# Side-chain replacements in a nanobody designed against darcynin

Target, the bacterial protein darcynin: MSEPAPSQNITVFMLIKTTPAWLALPPKARFAFFDAHVRPLLAARPQVRLRYFDAEFYTARCTDVMMWETSDQSAYRAIVEELRETLFWDHYFQIVEIVPAVEDAYADHYDQDRIA

Starting nanobody: QVQLVESGGGLVQPGGSLRLSCAASGIDFENSVVGWYRQAPGKQRELVARSITEDRTNYADSVKGRFTISRDNDKSTVYLQMNSLKPEDTAVYYCNIKGLPEDTGEWTDSWGQGTQVTVSS

Modelled complex:
């Protein structure tokens, strides 16, 4: 019997910044946009988790950080492809930077305790 | 209320051209995703072209290089220029707009009634 391949979790930090078009929306329309165009993408692919952080109080570089977590990178890419076909991408939010990372890969490689 | 009025369909010979228009009212057109879909008899409706923003467009592989979507935000109108038409392009073409209606605070997905395009010799 072959062993299953190790699961490779990836965390993707997507730094985004609101645009004047987004800020021109009333707050009700902003929440409705997420309900209509973002939440369904996540619901279709529950193996991808998203945490959403407000950053505008701490840096001028970005206004929000989206932390994506999954062991299914193709599901993550499908969400991004669909998100790029909405007004989210480069209309309501500028995509400032995308930083992929693997949690504690150094510790795992040497079979040591994770830092946290 | 969102209203979509399509025009420009018809009968054309293979290799010919047509330009479809769809005029929208009752919606924030400039901040809407607009596009064209088509449905041939016995087939599912499929995307033809989408304008996400003025500079960002998507095309079905079968129409790339032959069809061009464009928009005129001042006239709230989306166009589909169809060149080098083939018999397999025969279908009812539907205008679609996803945006925020002026009379509600809820994002919507609105469709036109369709316009027939027939390509035959």
């Amino acid at each position: 019997m072959s062993e299953p391949a190790p699961s490779q979790n990836i965390t993707v930090f997507m730094l985004i910044k609101t645009t004047p078009a987004w800020l021109a929306l009333p707050p009700k329309a902003r929440f409705a946009f997420f309900d209509a165009h973002v939440r369904p993408l996540l619901a279709a692919r529950p193996q991808v988790r998203l945490r959403y952080f407000d950053a505008e109080f701490y840096t001028a570089r970005c206004t929000d950080v989206m932390m994506w977590e999954t062991s299914d990178q193709s599901a993550y890419r499908a969400i991004v492809e669909e998100l790029r076909e909405t007004l989210f991408w480069d209309h309501y939010f500028q995509i400032v930077e995308i930083v992929p990372a693997v949690e504690d890969a150094y510790a795992d490689h040497y079979d040591q305790d994770r830092i946290a | 209320q969102v209203q979509l009025v399509e025009s420009g369909g018809g009968l054309v010979q293979p290799g010919g051209s047509l330009r479809l228009s769809c005029a929208a009212s009752g919606i924030d057109f400039e901040n809407s995703v607009v596009g064209w879909y088509r449905q041939a008899p016995g087939k599912q409706r499929e995307l033809v072209a989408r304008s996400i923003t003025e500079d960002r467009t998507n095309y079905a592989d079968s129409v790339k290089g032959r069809f061009t979507i464009s928009r005129d935000n001042d006239k709230s109108t989306v166009y589909l220029q169809m060149n080098s038409l083939k018999p397999e392009d025969t279908a009812v073409y539907y205008c679609n707009i996803k945006g925020l209606p002026e009379d509600t605070g809820e994002w919507t997905d609105s469709w036109g009634q369709g316009t027939q395009v027939t390509v035959s010799s």

Residues are numbered sequentially along each chain, not by an antibody scheme. All structures and binding effects were computed from models of the complex, and none was measured.

The site comprised helical and loop residues in two stretches of darcynin, Leu25 to His37 and Arg84 to Tyr92. In the nanobody's CDR1 loop, Asn31 hydrogen-bonded to target His91 and Val33 rested on target Leu87. In CDR2, Arg50 formed a salt bridge with target Glu85 and Arg56 bonded to the target backbone. Trp107 in CDR3 spanned both stretches.

## Round 1

Aspartate in place of nanobody Ser32, with phenylalanine in place of Leu100, was predicted to impair binding. Ser32 had grazed target Leu87, and Leu100 target Leu25 and Ala29. The variant could not be placed reliably, leaving the cause unresolved, and the starting sequence remained the working design.

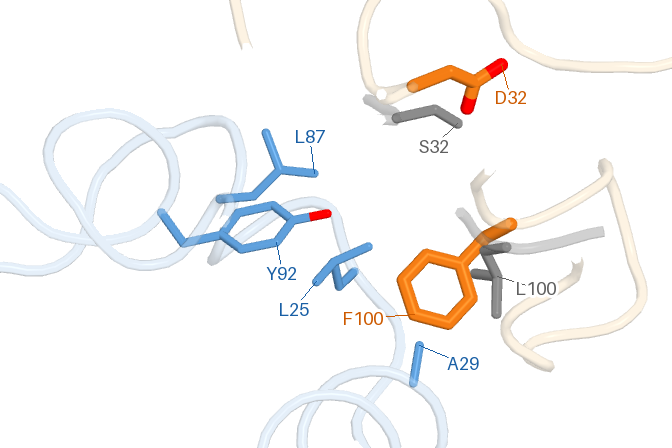
Ser32 to aspartate and Leu100 to phenylalanine, with old side chains gray, new ones orange, and target Leu25, Ala29, Leu87 and Tyr92 blue. Each close-up shows one of several predicted models, with close polar atoms joined by dashes; a bond that most other predictions lack is treated as absent in the text.

## Round 2

Serine in place of Glu30 was computed to be about neutral and was not adopted. This CDR1 glutamate had no consistent target contact, although the variant's uncertain placement limited interpretation.

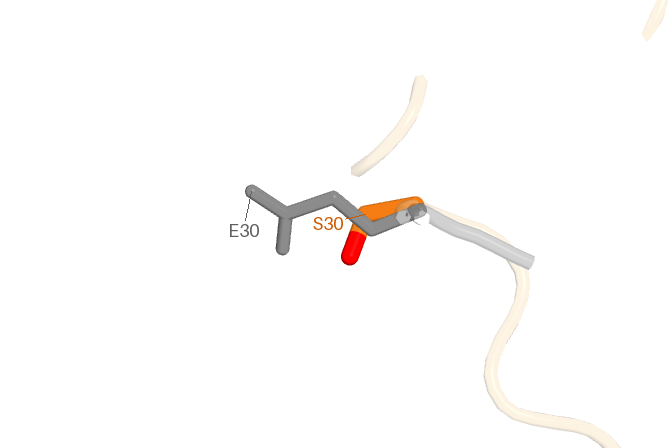
Glu30 to serine, with no target residue close enough to draw.

## Round 3

Glutamine in place of Thr53 came out behind in the prediction. The CDR2 threonine, which was retained, lay against target His91. A longer, flexible side chain may have fitted less well there, but no dependable model of the variant emerged.

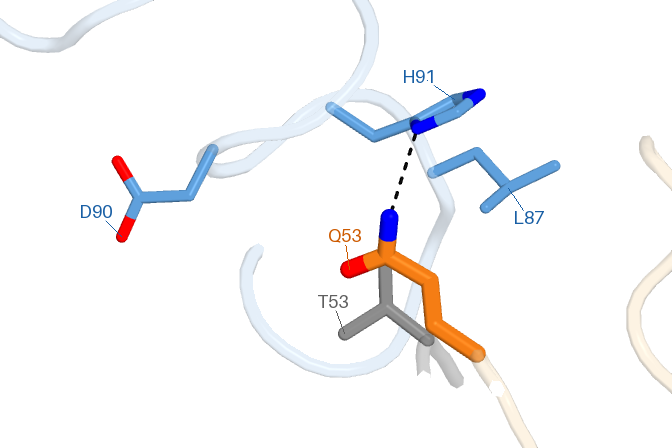
Thr53 to glutamine, with target Leu87, Asp90 and His91.

## Round 4

Asparagine in place of Lys98 was predicted to improve binding and entered the working design. The CDR3 lysine had no regular partner on darcynin, whereas asparagine hydrogen-bonded to target His37. A short, neutral amide can donate or accept such a bond, which probably suited the histidine ring.

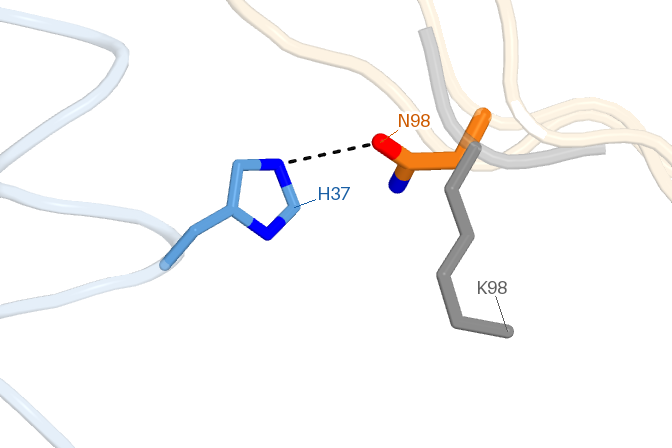
Lys98 to asparagine, with target His37.

## Round 5

Leucine in place of Gly105 was computed to be favorable and was kept. The CDR3 glycine had only brushed target Ala29 and Ala32. Leucine settled against target Lys28, and nanobody Trp107 picked up contact with target Ala36. Lysine's hydrocarbon stem plausibly offered a nonpolar surface that glycine could not cover.

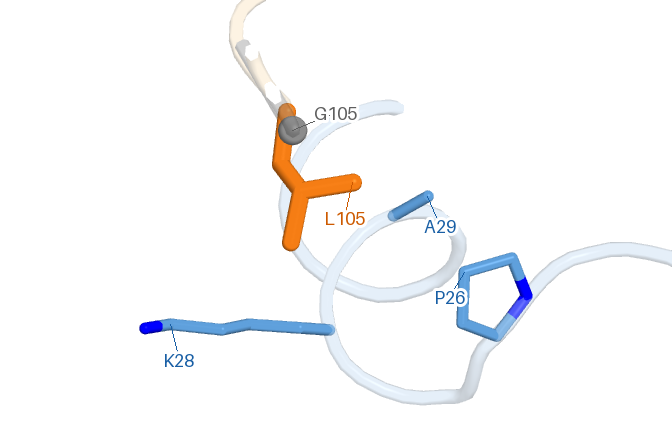
Gly105 to leucine, with target Pro26, Lys28 and Ala29.

## Round 6

Glutamine in place of Ile52, with tyrosine in place of Leu105, fell behind the working design in the prediction, and both were dropped. Glutamine exchanged packing against target Glu85 for a hydrogen bond. Tyrosine covered target Pro26 and Ala29 as well as Lys28, while nanobody Trp107 lost target Ala36. The lost packing may have outweighed the gains, but neither replacement could be singled out.

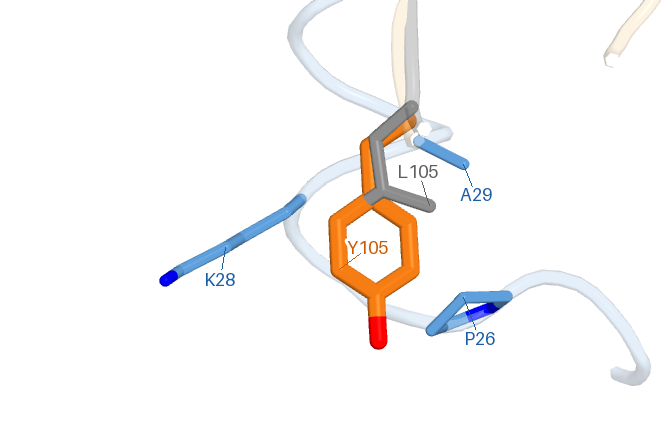
Leu105 to tyrosine, with target Pro26, Lys28 and Ala29.

## Round 7

With serine in place of Asp55, predicted binding was essentially unchanged, and aspartate stayed. Neither residue engaged darcynin consistently from this CDR2 position. Nanobody Trp107 again lost target Ala36, suggesting that this contact mattered little by itself.

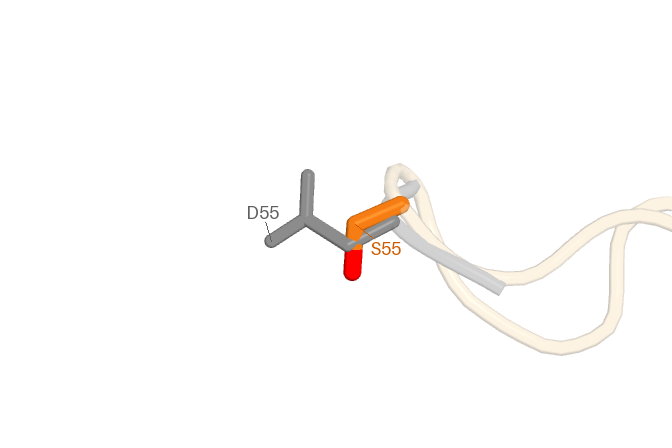
Asp55 to serine, with no target residue within drawing range.

## Round 8

Tryptophan in place of Ile52 was computed to be unfavorable and was discarded. It preserved isoleucine's packing against target Glu85, bonded to that residue's backbone and reached target Leu87. However, nanobody Thr53 came away from target His91, so the bulky ring may have gained contacts at its neighbor's expense.

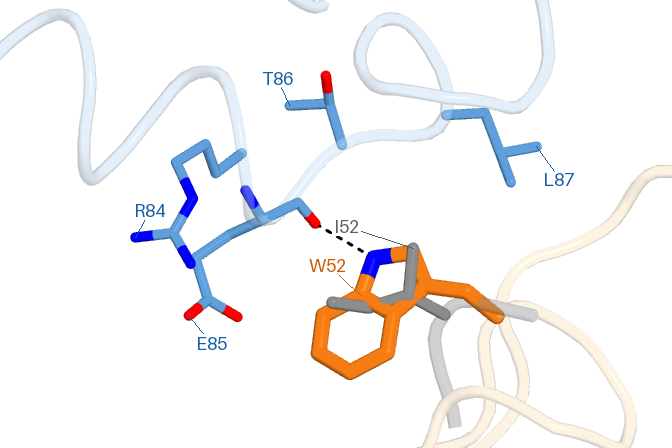
Ile52 to tryptophan, with target Arg84, Glu85, Thr86 and Leu87.

## Round 9

Arginine in place of Ser32, with phenylalanine in place of Leu100, was predicted to impair binding severely, and neither was kept. The original residues touched darcynin only lightly, and the variant had no reliable placement. Phenylalanine was shared with round 1, but each pair also put a charge near target Leu87, so either position could have been responsible.

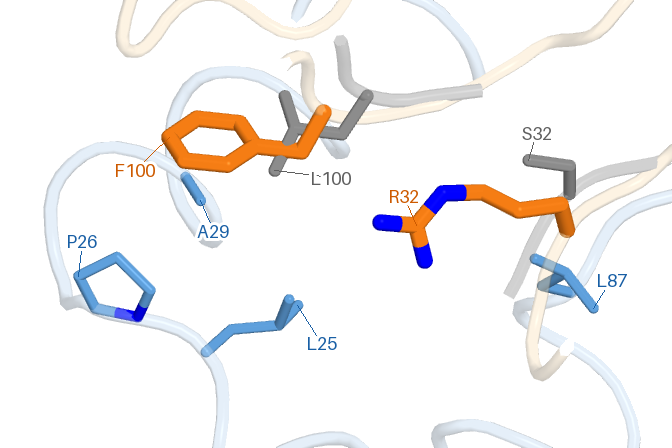
Ser32 to arginine and Leu100 to phenylalanine, with target Leu25, Pro26, Ala29 and Leu87.

## Round 10

Threonine in place of Leu100 came out far behind in the prediction and was rejected. The complex could not be modelled with confidence. Leucine's marginal contacts with target Leu25 and Ala29 did not explain so large a loss; it may have supported the shape of CDR3.

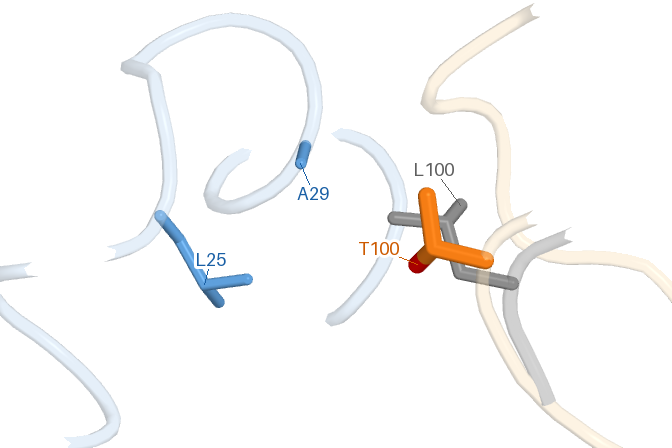
Leu100 to threonine, with target Leu25 and Ala29.

## Round 11

Alanine in place of Val33 was predicted to impair binding, so valine stayed. Alanine scarcely reached target Leu87, against which valine had packed. Nanobody Trp107 gained target Leu87 and lost Ala36, and nanobody Arg56 bonded to the backbone of target Thr86. These adjustments apparently did not make up for valine's hydrophobic fit.

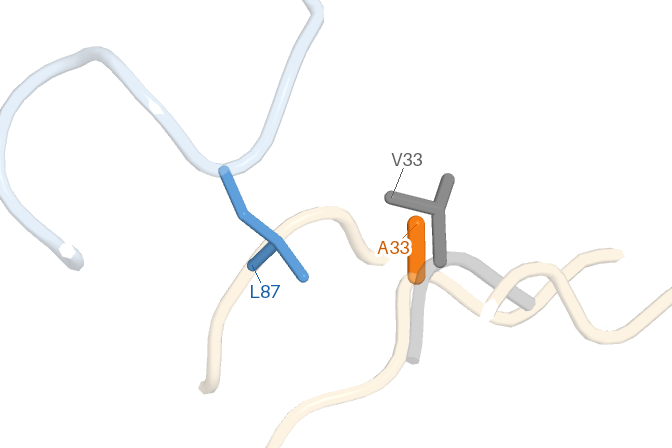
Val33 to alanine, with target Leu87.

## Round 12

Asparagine in place of Leu100 was computed to be strongly unfavorable and was set aside. No trustworthy arrangement of the complex was found. Because asparagine is polar but roughly leucine-shaped, the result suggested a need for nonpolar character beside target Leu25 and Ala29, consistent with round 10.

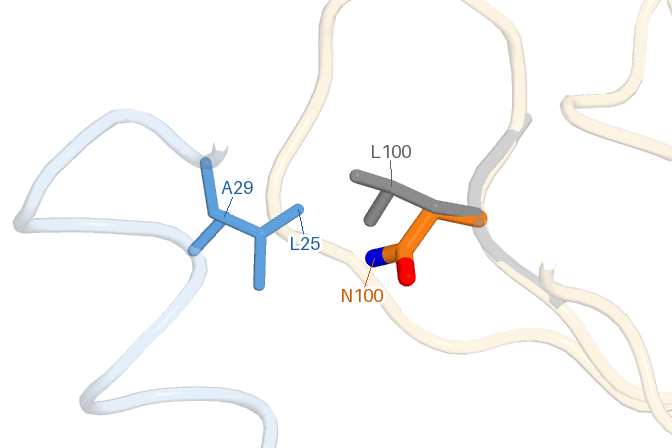
Leu100 to asparagine, superimposed on the earlier design's pose, with target Leu25 and Ala29.

## Round 13

Tyrosine in place of Asn31, with aspartate in place of Asn98, came out far behind in the prediction, and both asparagines stayed. They had hydrogen-bonded to target His91 and His37, respectively. Added bulk or charge could have disrupted these bonds, but the variant's position was too uncertain to tell.

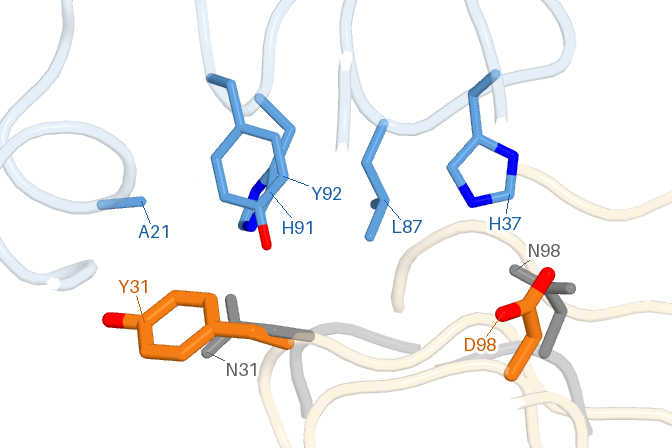
Asn31 to tyrosine and Asn98 to aspartate, with target residues including His37, His91 and Tyr92.

## Round 14

Leucine in place of Phe29, with lysine in place of Asn58, was predicted to improve binding, and both were carried forward. Nanobody position 29 had no stable target contact before or after. Where Asn58 had skimmed target Glu85, lysine lay against it and formed a salt bridge.

Elsewhere in the nanobody, Arg50 bonded to the backbone of target Glu85, the Glu30 backbone bonded to target His91, and Asn31 switched from target His91 to Tyr92. Charge pairing was a plausible source of the gain, although lysine was not tested alone.

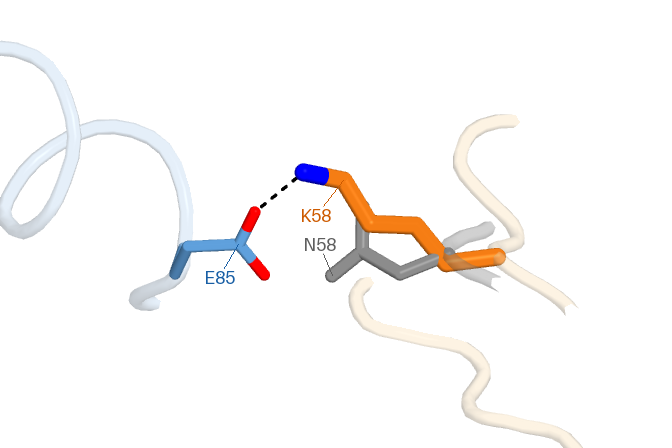
Asn58 to lysine, with target Glu85.

## Round 15

Aspartate in place of Pro101, with phenylalanine in place of Trp107, came out ahead in the prediction, and both joined the working design. Neither residue at 101 held a target contact. Phenylalanine kept tryptophan's packing against target Ala32, Phe33 and His37, but gave up Ala36, Tyr92 and a hydrogen bond to the Ala29 backbone.

Meanwhile, the backbone of nanobody Thr104 bonded to target Lys28, and nanobody Leu105 reached target Pro26. The smaller ring, the removal of proline's constraint, or both may have let CDR3 seat better.

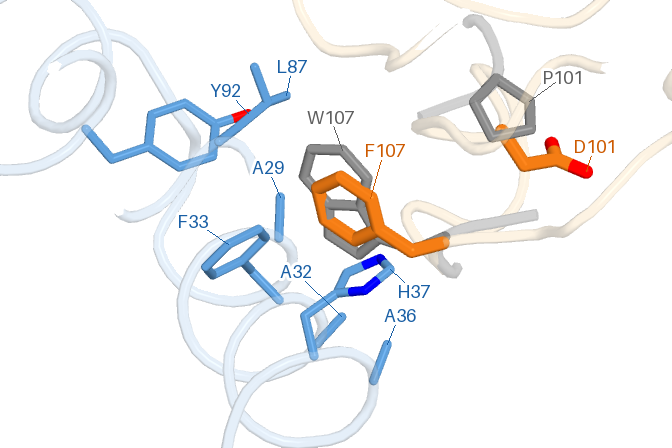
Pro101 to aspartate and Trp107 to phenylalanine, with target residues including Ala32, Phe33 and His37.

## Round 16

Tyrosine in place of Glu106, with valine in place of Thr108, left predicted binding about level, and neither was adopted. Tyrosine leaned on target Lys28, which glutamate had only grazed, while nanobody position 108 remained without a steady partner. The added packing brought no evident benefit.

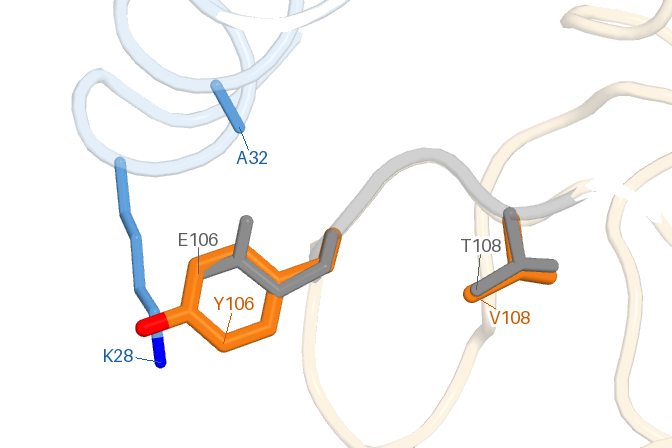
Glu106 to tyrosine and Thr108 to valine, with target Lys28 and Ala32.

## Round 17

Threonine in place of Leu105, with glutamine in place of Phe107, was computed to be unfavorable and was not retained. Threonine kept target Pro26 but lost Lys28. Glutamine lay against target Ala32, Phe33 and Ala36 and hydrogen-bonded to His37.

Nanobody Leu100 lost target Ala29, nanobody Thr104 lost its bond to target Lys28, and nanobody Asn31 returned from target Tyr92 to His91. The more polar pair may have loosened CDR3, though their effects could not be separated.

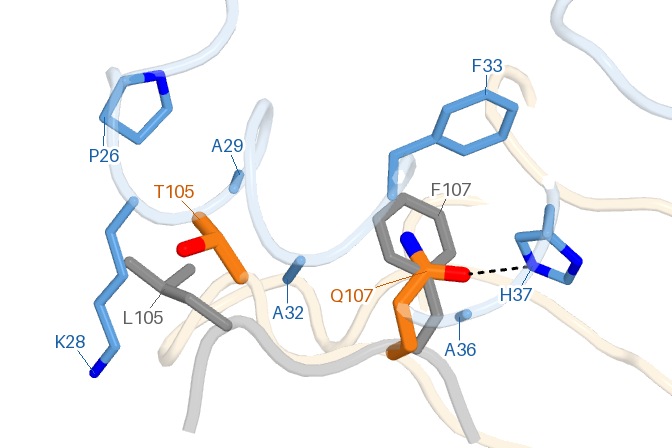
Leu105 to threonine and Phe107 to glutamine, with target residues including Pro26, Lys28, Phe33 and His37.

## Final design and target preferences

The best design was that of round 15, with predicted binding far ahead of the start. It carried Leu29, Lys58, Asn98, Asp101, Leu105 and Phe107.

Final nanobody: QVQLVESGGGLVQPGGSLRLSCAASGIDLENSVVGWYRQAPGKQRELVARSITEDRTKYADSVKGRFTISRDNDKSTVYLQMNSLKPEDTAVYYCNINGLDEDTLEFTDSWGQGTQVTVSS

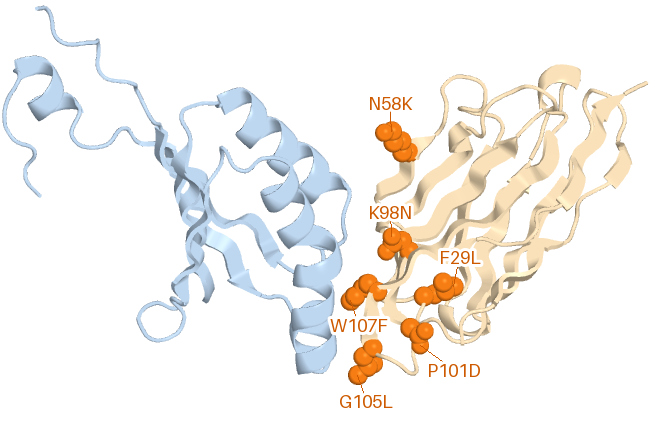
The whole final complex, with darcynin pale blue, the nanobody pale orange and side chains differing from the start as orange spheres.

Along darcynin's Leu25 to His37 stretch, the predictions favored nonpolar CDR3 side chains: Leu100 beside target Ala29, Leu105 against target Pro26 and Lys28, and an aromatic ring at 107 over target Ala32, Phe33 and His37. They also favored a neutral amide at 98 to bond with that histidine.

Along the other stretch, the favored design surrounded target Glu85 with the positive charges of Arg50 and Lys58 and the compact hydrophobic side chain of Ile52. Nanobody Val33 covered target Leu87, nanobody Thr53 and Asn31 met target His91 and Tyr92, and nanobody Arg56 bonded to the backbone of target Arg84 and Trp89. Of the retained replacements, only Asn98 and Leu105 were supported individually.

The predictions argued against polar residues at nanobody position 100, a smaller side chain at 33, and larger ones at 52 or 53. Charge at 32 or an acid at 98 was disfavored only in paired replacements. Extra hydrogen bonds or broader contacts did not ensure better predicted binding, particularly when neighboring packing was lost.